# Interface chemistry of a minibinder for a Streptomyces NTF2 family protein

A surface that mixes exposed aromatic rings with glycine and proline poses two problems for a binder: covering the nonpolar groups, and leaving the nearby backbone with hydrogen-bonding partners. Here a 63-residue minibinder faces such a surface on a nuclear transport factor 2 (NTF2) family protein from an unclassified Streptomyces. All structures and binding changes are computational predictions, not laboratory measurements.

Target sequence: MVALWEQHTANGFVVKDADLAAATMVEGASVMHLPTMSGGFGKNYLRGYYRGVFTPGIPRNTTAETVDRSVGSDSLIEEIIMRMPHDQEIPFLLPGPAATGRTVEVPLVVVVKFRDGLMASERLYRDQAAVLAQIGLITAEDLPMAEFTEAARFLRDEVMS

Starting binder: VMDLDKLSGSDRRRAERSIKAHLRKIKRLAKKGLSPDLVEFEYENLVENFGEETIKRLLGTVD

Structure prediction before any mutation:
């Protein structure tokens, strides 16, 4: 499971090869970025999604930092801090807004289910309010939310240490 | 082309929910004049994988 998950993320994120990313999935696989409803259903649909939406949408110099990982018998949960320069449209994160030149740092949780030794589903939950605040679409001071730097500091100091 | 009528009941429901969610997103972006290339690509990917008749029918069911 962990090796397959790491292969899937390397193929989509580092290698940026949609065919290799889809090869880790079952035929009826699903991927959904819940805050933006980006993703899709079906291995062939997801191949197109990775090729045309996800891979081109990853900004240069994007980094991912694993906070923690929990592994079940047929599932995996990973906590991640993503850091992305908003120097292009990022369709899975911010469909619509043009580049702002700001850098976004966002905590997210991915829930992965496996079937028949392949990935069956992937759901991504993330702090979308923190994304919107960091690019200036909302003002965190006016809302019942923390500044993102407090959350990232907590995760780095209290969970990752 | 994946025929929704040939999927298991649970897979059919998952596919239809996913398709409808994407169609709502596409309509919202198109209405605002945002991301025209993304809108076109996602619509064409839906049509290629599920068939134009199915996608037009489901599009008629979303706000």
């Amino acid at each position: 499971m962990v090796a397959l998950w790491e292969q899937h993320t390397a193929n989509g994120f580092v290698v940026k090869d949609a065919d290799l990313a889809a090869a880790t999935m079952v035929e009826g696989a699903s991927v959904m970025h819940l805050p933006t409803m980006s993703g899709g259903f079906g291995k062939n649909y997801l191949r197109g999604y990775y090729r045309g939406v996800f891979t081109p949408g990853i900004p240069r110099n994007t980094t991912a930092e694993t906070v923690d990982r929990s592994v079940g018998s047929d599932s995996l949960i990973e906590e991640i801090i993503m850091r992305m320069p908003h120097d292009q449209e990022i369709p899975f994160l911010l469909p619509g807004p043009a580049a702002t030149g700001r850098t976004v740092e966002v905590p997210l949780v991915v829930v992965v289910k496996f079937r028949d030794g392949l990935m069956a589903s992937e759901r991504l939950y993330r702090d979308q309010a923190a994304v919107l605040a960091q690019i200036g679409l909302i003002t965190a001071e006016d809302l019942p939310m923390a500044e993102f730097t407090e959350a990232a500091r907590f995760l780095r100091d209290e969970v990752m240490s | 082309v994946m025929d929704l009528d040939k999927l298991s009941g649970s897979d059919r429901r998952r596919a239809e929910r996913s398709i409808k969610a994407h169609l709502r997103k596409i309509k919202r972006l198109a209405k605002k004049g945002l991301s025209p290339d993304l809108v076109e690509f996602e619509y064409e990917n839906l049509v290629e994988n599920f068939g134009e008749e199915t996608i037009k029918r489901l599009l008629g069911t979303v706000d």

In the starting model, the binder's first helix lies against a target strand bearing Met37, Gly39 and Phe41. Its second helix meets the target helix carrying Tyr45 and Val53, and the connecting loop reaches target Glu89 and Gly96. Each round mutates the best design so far.

## The two helices

Round 1 introduces E44D+L46Y in the second helix. Binder Glu44 has no steady target contact, while Leu46 rests against target Tyr45. In a word, the prediction is better, and both mutations are carried forward. Asp44 also lacks a steady partner, but Tyr46 keeps the Tyr45 contact and hydrogen-bonds to the backbone of target Phe41. Packing on that phenylalanine shifts from binder Asp11 and Arg14 to Ser18 and Ile19. The tyrosine hydroxyl plausibly helps, although neither mutation is tested alone.

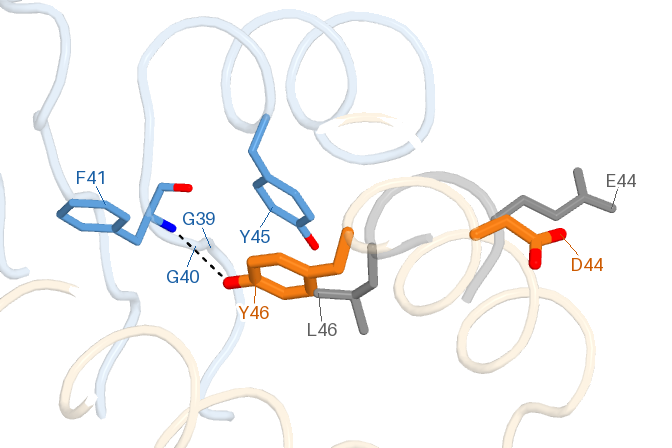
E44D+L46Y near target Phe41 and Tyr45, with old side chains gray, new ones orange and target residues blue. In every panel, a dashed line is a polar contact in that particular model; the discussion ignores those that don't recur across predictions.

Round 2 tests A21E+N49G. Ala21, in the binder's first helix, grazes target Met37, and Asn49, in the second, lies against target Asn44 and Tyr45. With both installed, the binder is predicted to be far inferior, and the pair is dropped. The variant cannot be placed reliably on the target. Glycine removes a contacting side chain and may loosen the helix, but the added charge could also contribute.

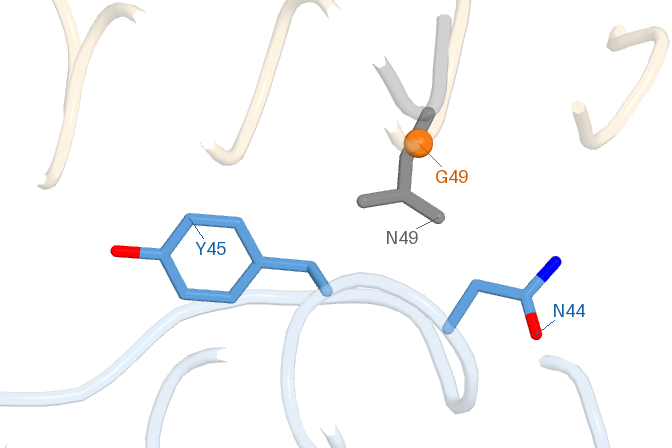
N49G beside target Asn44 and Tyr45.

Round 3 makes L38F in the second helix, where leucine contacts target Val53 and Pro91. Against the best design so far, the variant roughly ties on predicted affinity, so leucine stays. The ring keeps both partners and reaches target Glu89, while first-helix contacts rearrange. There appears to be room for extra bulk but little reward for it.

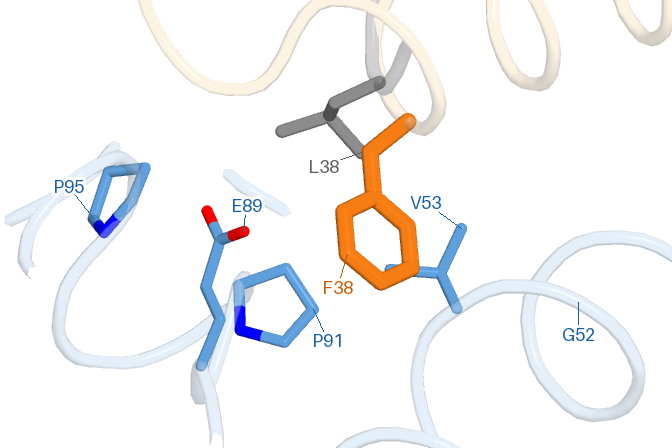
L38F among target Val53, Glu89 and Pro91.

Round 4 tries E42L, replacing a second-helix glutamate that only brushes target Gly39 and Tyr45. The predicted verdict is far worse, and glutamate remains. Leucine settles against target Tyr49, and binder Lys25 loses its hydrogen bond to the backbone of target Met37. The nearby tyrosine hydroxyls and backbone may suit a polar group better than a hydrocarbon.

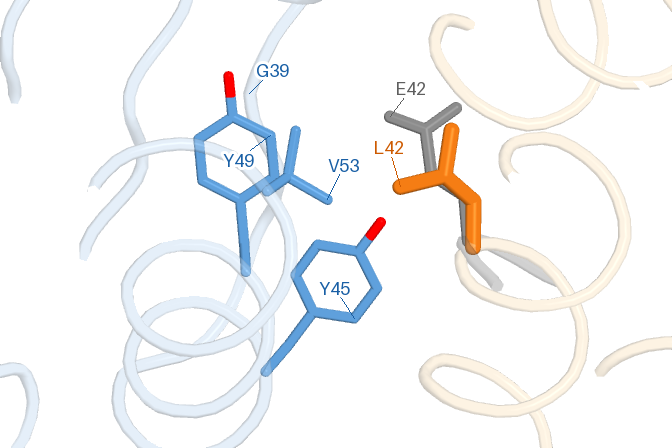
E42L near target Gly39, Tyr45 and Tyr49.

## The connecting loop and the aromatic patch

Round 5 combines S35Y+L38A. Binder Ser35, in the loop, lightly touches target Glu89, Pro95 and Gly96, while Leu38 covers target Val53 and Pro91. With these mutations installed, binding is expected to be much weaker, and neither is kept. No dependable bound arrangement emerges. Tyrosine may crowd the loop and alanine may uncover a nonpolar patch, but their effects cannot be separated.

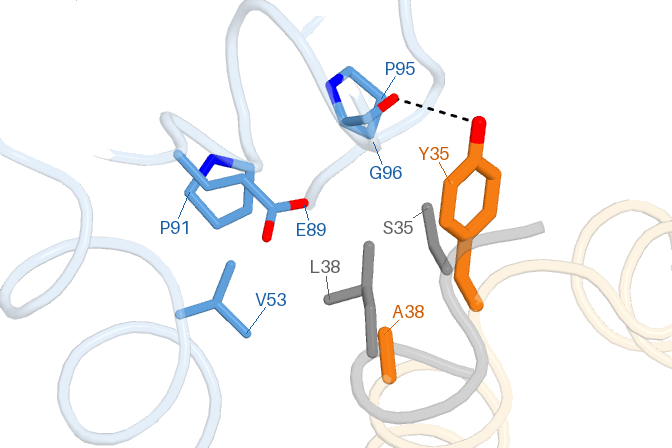
S35Y+L38A with target Val53, Glu89, Pro91, Pro95 and Gly96.

Round 6 applies I19V to a first-helix residue that leans on target Phe41. Against the best design so far, the variant loses on modelled affinity and is set aside. Valine still touches the ring, while binder His22 loses a hydrogen bond to the backbone of target Met37. Being one carbon smaller, valine probably covers the ring less completely.

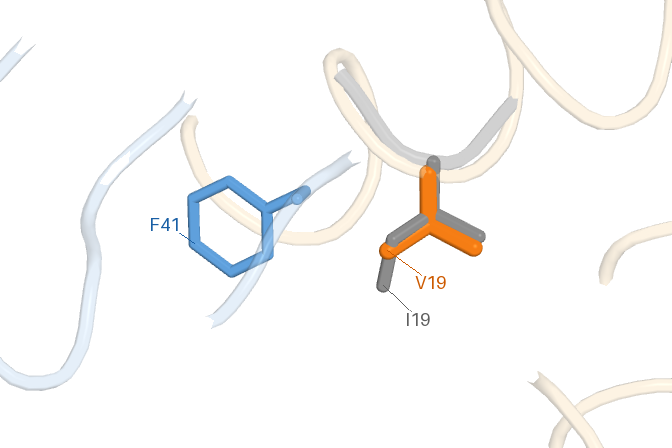
I19V against target Phe41.

Round 7 makes S35K, again changing the loop serine that skims target Glu89, Pro95 and Gly96. In short, the prediction is far worse, and serine stays. Lysine lies along Pro95 and Gly96 without forming a salt bridge to Glu89, and binder Leu38 loses its hold on target Val53 and Pro91. A long side chain here may push the start of the second helix off the target.

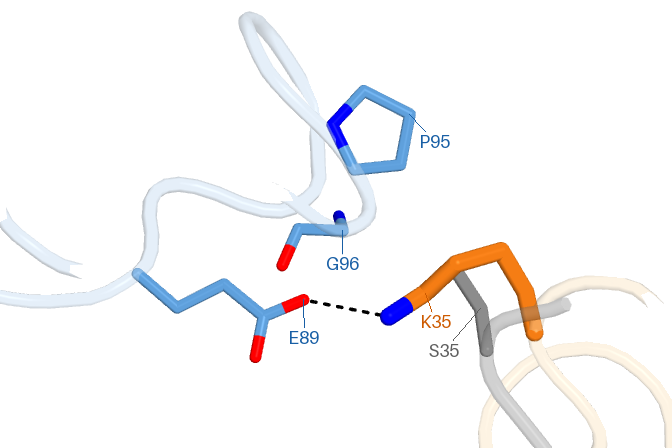
S35K beside target Glu89, Pro95 and Gly96.

Round 8 tests N49E at the binder asparagine that sits against target Asn44 and Tyr45. With glutamate installed, the design is predicted to be a much poorer binder and is discarded. Its placement is too uncertain for contacts to be assigned. Together with round 2, this suggests that a compact, neutral amide suits the position.

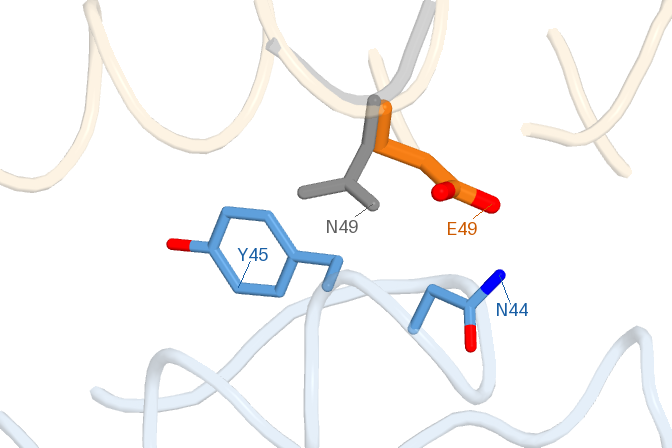
N49E next to target Asn44 and Tyr45.

## The first helix and the target strands

Round 9 introduces A15N, where the binder's alanine methyl meets target Phe41. Against the best design so far, the variant loses heavily on predicted affinity, so alanine is retained. No reliable complex is obtained. A larger, polar side chain may fit poorly so close to the ring.

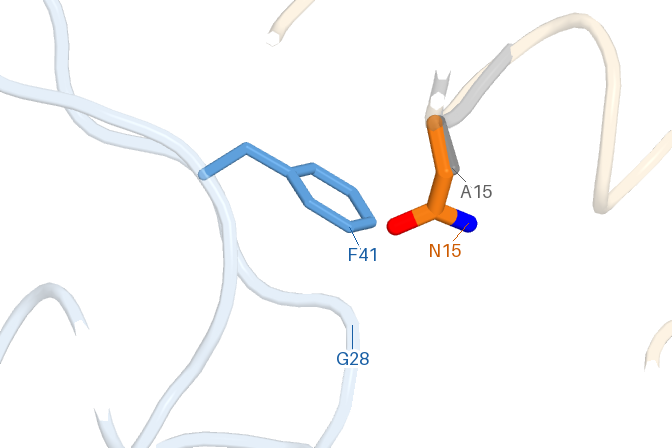
A15N, with the variant overlaid on the earlier design's pose, near target Gly28 and Phe41.

Round 10 makes S18I one turn along the helix, where serine also touches target Phe41. In a word, the computed outcome is better, and the mutation is kept. Isoleucine spans target Ser30 and Phe41, probably burying more of the ring. Elsewhere, binder His22 gains a hydrogen bond to target Tyr45, binder Ser35 gains one to target Glu89, and binder Leu29 meets target Pro95. Hydrogen bonds to the backbone of target Met37 disappear, so they seem dispensable.

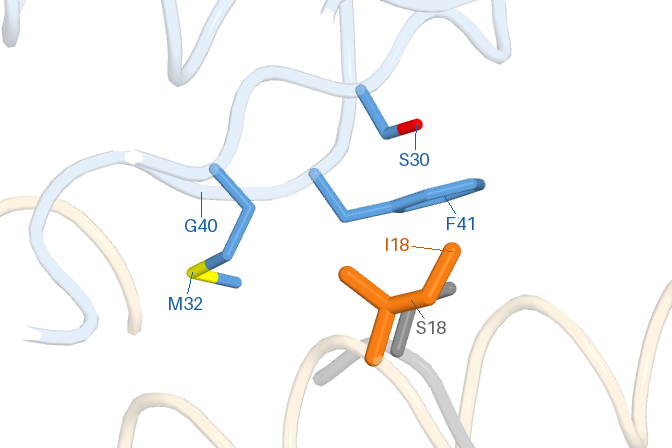
S18I among target Ser30, Met32 and Phe41.

Round 11 tries H22S. Binder His22 presses against target Gly39 and Tyr45, hydrogen-bonding to the glycine backbone and the tyrosine side chain. With serine installed, the binder is expected to be superior, and it becomes the best design so far. Ser22 preserves the bond to Gly39, while binder Glu42 now bonds to target Tyr45. Removing the imidazole may give that carboxylate access to the tyrosine hydroxyl.

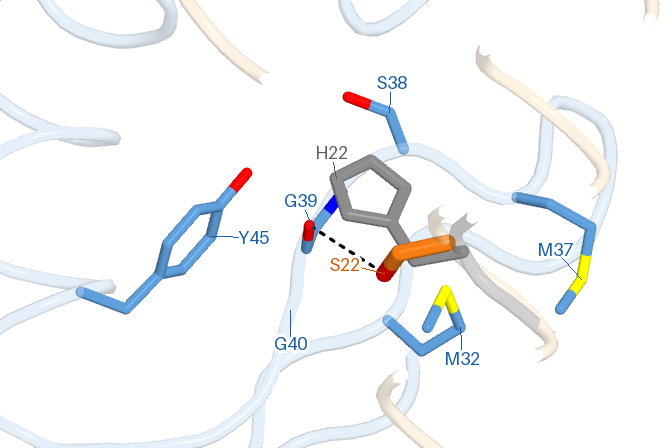
H22S near target Met37, Gly39 and Tyr45.

## Around the target tyrosines

Round 12 places E42P in the second helix, where glutamate now bonds to target Tyr45 and contacts target Val53. Against the best design so far, the variant falls far behind on predicted affinity and is dropped. Proline scarcely reaches Tyr45, and binder Ser22 and Ser35 lose their respective bonds to target Gly39 and Glu89. Helix distortion probably compounds the loss of the carboxylate.

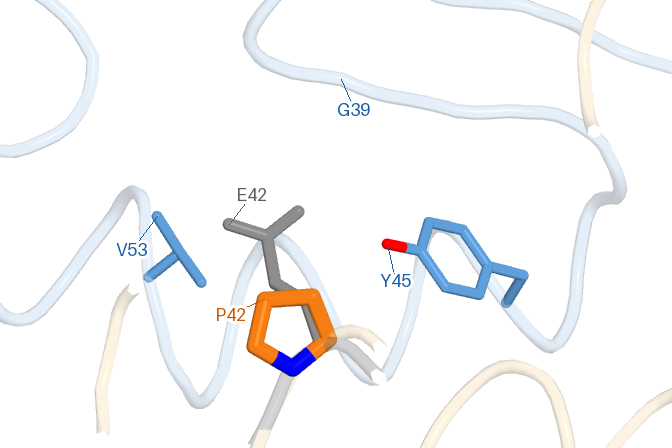
E42P with target Gly39, Tyr45 and Val53.

Round 13 tests F50Y on a second-helix ring that rests against target Phe41. In a word, the prediction is neutral, and phenylalanine stays. Tyrosine exchanges that packing for a hydrogen bond to the same residue's backbone, apparently an even trade.

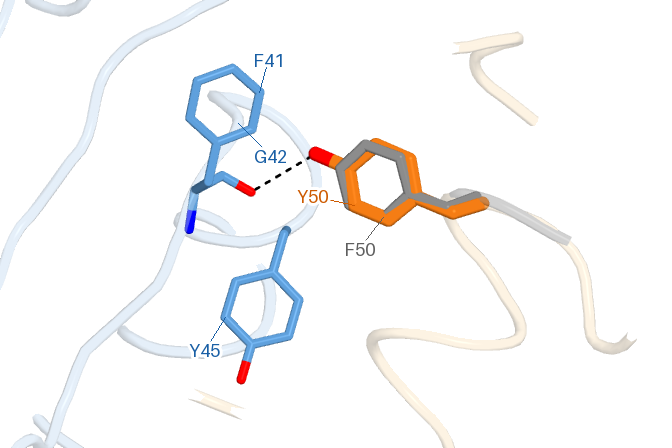
F50Y near target Phe41, Gly42 and Tyr45.

Round 14 repeats E42L, this time with the binder's glutamate engaging target Tyr45 and Val53. With leucine installed, the binder is predicted to be inferior, and the mutation is not kept. Leucine again finds target Tyr49 but cannot hydrogen-bond to Tyr45. All the substitutions here are consistent with a preference for a polar acceptor, although round 4 shows a penalty even before this bond appears.

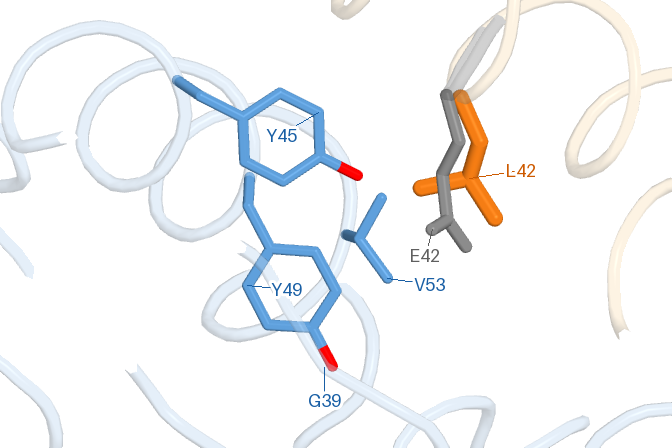
E42L beside target Tyr45, Tyr49 and Val53.

## The ends of the first helix's contact surface

Round 15 makes L29W, where the binder's leucine touches target Pro95. Against the best design so far, the variant is about level on computed affinity, so leucine remains. Tryptophan keeps that contact and adds target Thr36. Binder Lys25 and Ser35 find new backbone partners, but Ser22 and Ser35 lose their previous hydrogen bonds, which may cancel the gain.

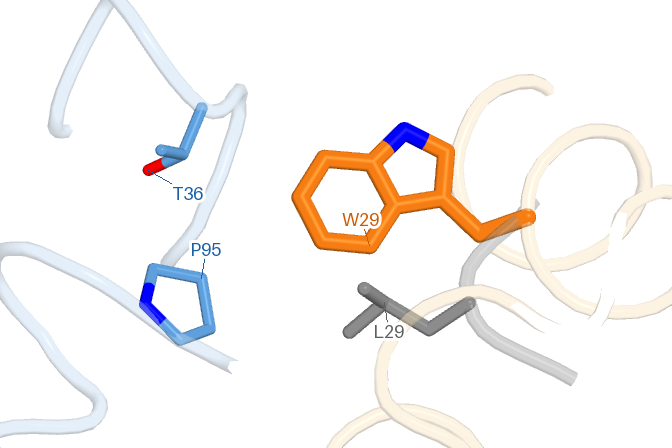
L29W with target Thr36 and Pro95.

Round 16 combines A15Y+I18S. Binder Ala15 and Ile18 both contact target Phe41, and the isoleucine also reaches target Ser30. Summed up, the prediction is far worse, and the pair is rejected. Both new residues touch the ring, but binder Ile19 and Phe50 lose it, and binder Ser22 loses its bond to target Gly39. Undoing round 10 probably costs something, and tyrosine may add crowding, but the share of each is unknown.

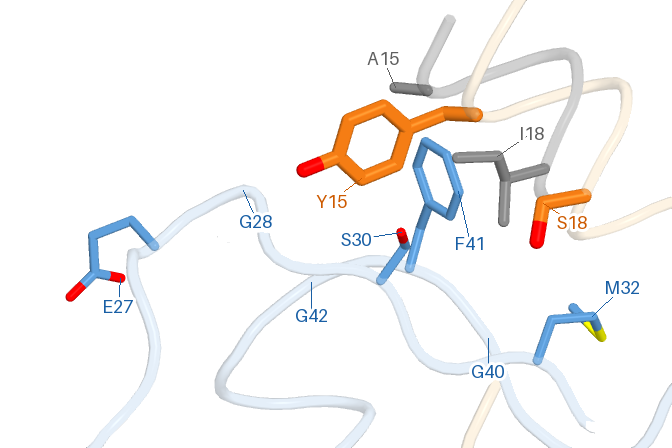
A15Y+I18S near target Gly28, Ser30 and Phe41.

## The whole interface

The best design overall comes from round 11 and carries S18I+H22S+E44D+L46Y. It is predicted to bind far better than the starting design, with a confidently modelled interface.

Final binder: VMDLDKLSGSDRRRAERIIKASLRKIKRLAKKGLSPDLVEFEYDNYVENFGEETIKRLLGTVD

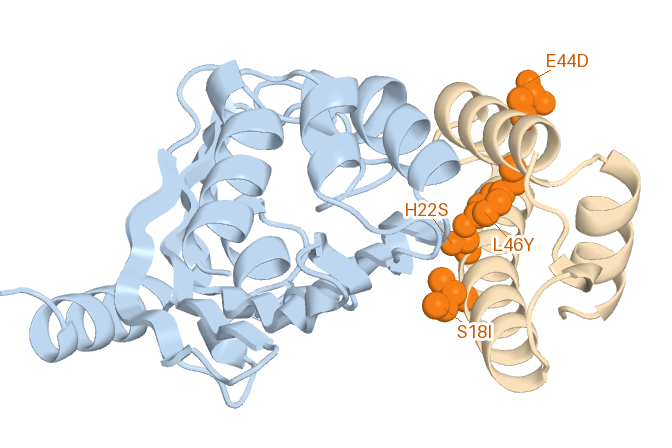
The final complex, with the target pale blue, the binder pale orange and side chains that differ from the start as orange spheres.

The predictions favor a close nonpolar fit around target Phe41, with a small alanine at binder position 15, isoleucines at 18 and 19, and either phenylalanine or tyrosine at 50. Around target Gly39 and Tyr45 they favor more polar partners: a small serine at binder position 22, a hydrogen-bonding glutamate at 42 and a neutral asparagine at 49. Binder Tyr46 also lies against target Tyr45, though its benefit is seen only together with E44D. Binder Phe41 and Asn45 cover the target helix but are never varied.

Near the target's prolines, the predictions favor serine at binder position 35 and a substantial hydrophobic residue at 38, with no clear gain from aromatic rings at 29 or 38. They disfavor larger side chains at binder positions 15 and 35, a shorter one at 19, leucine or proline at 42, and glutamate or possibly glycine at 49.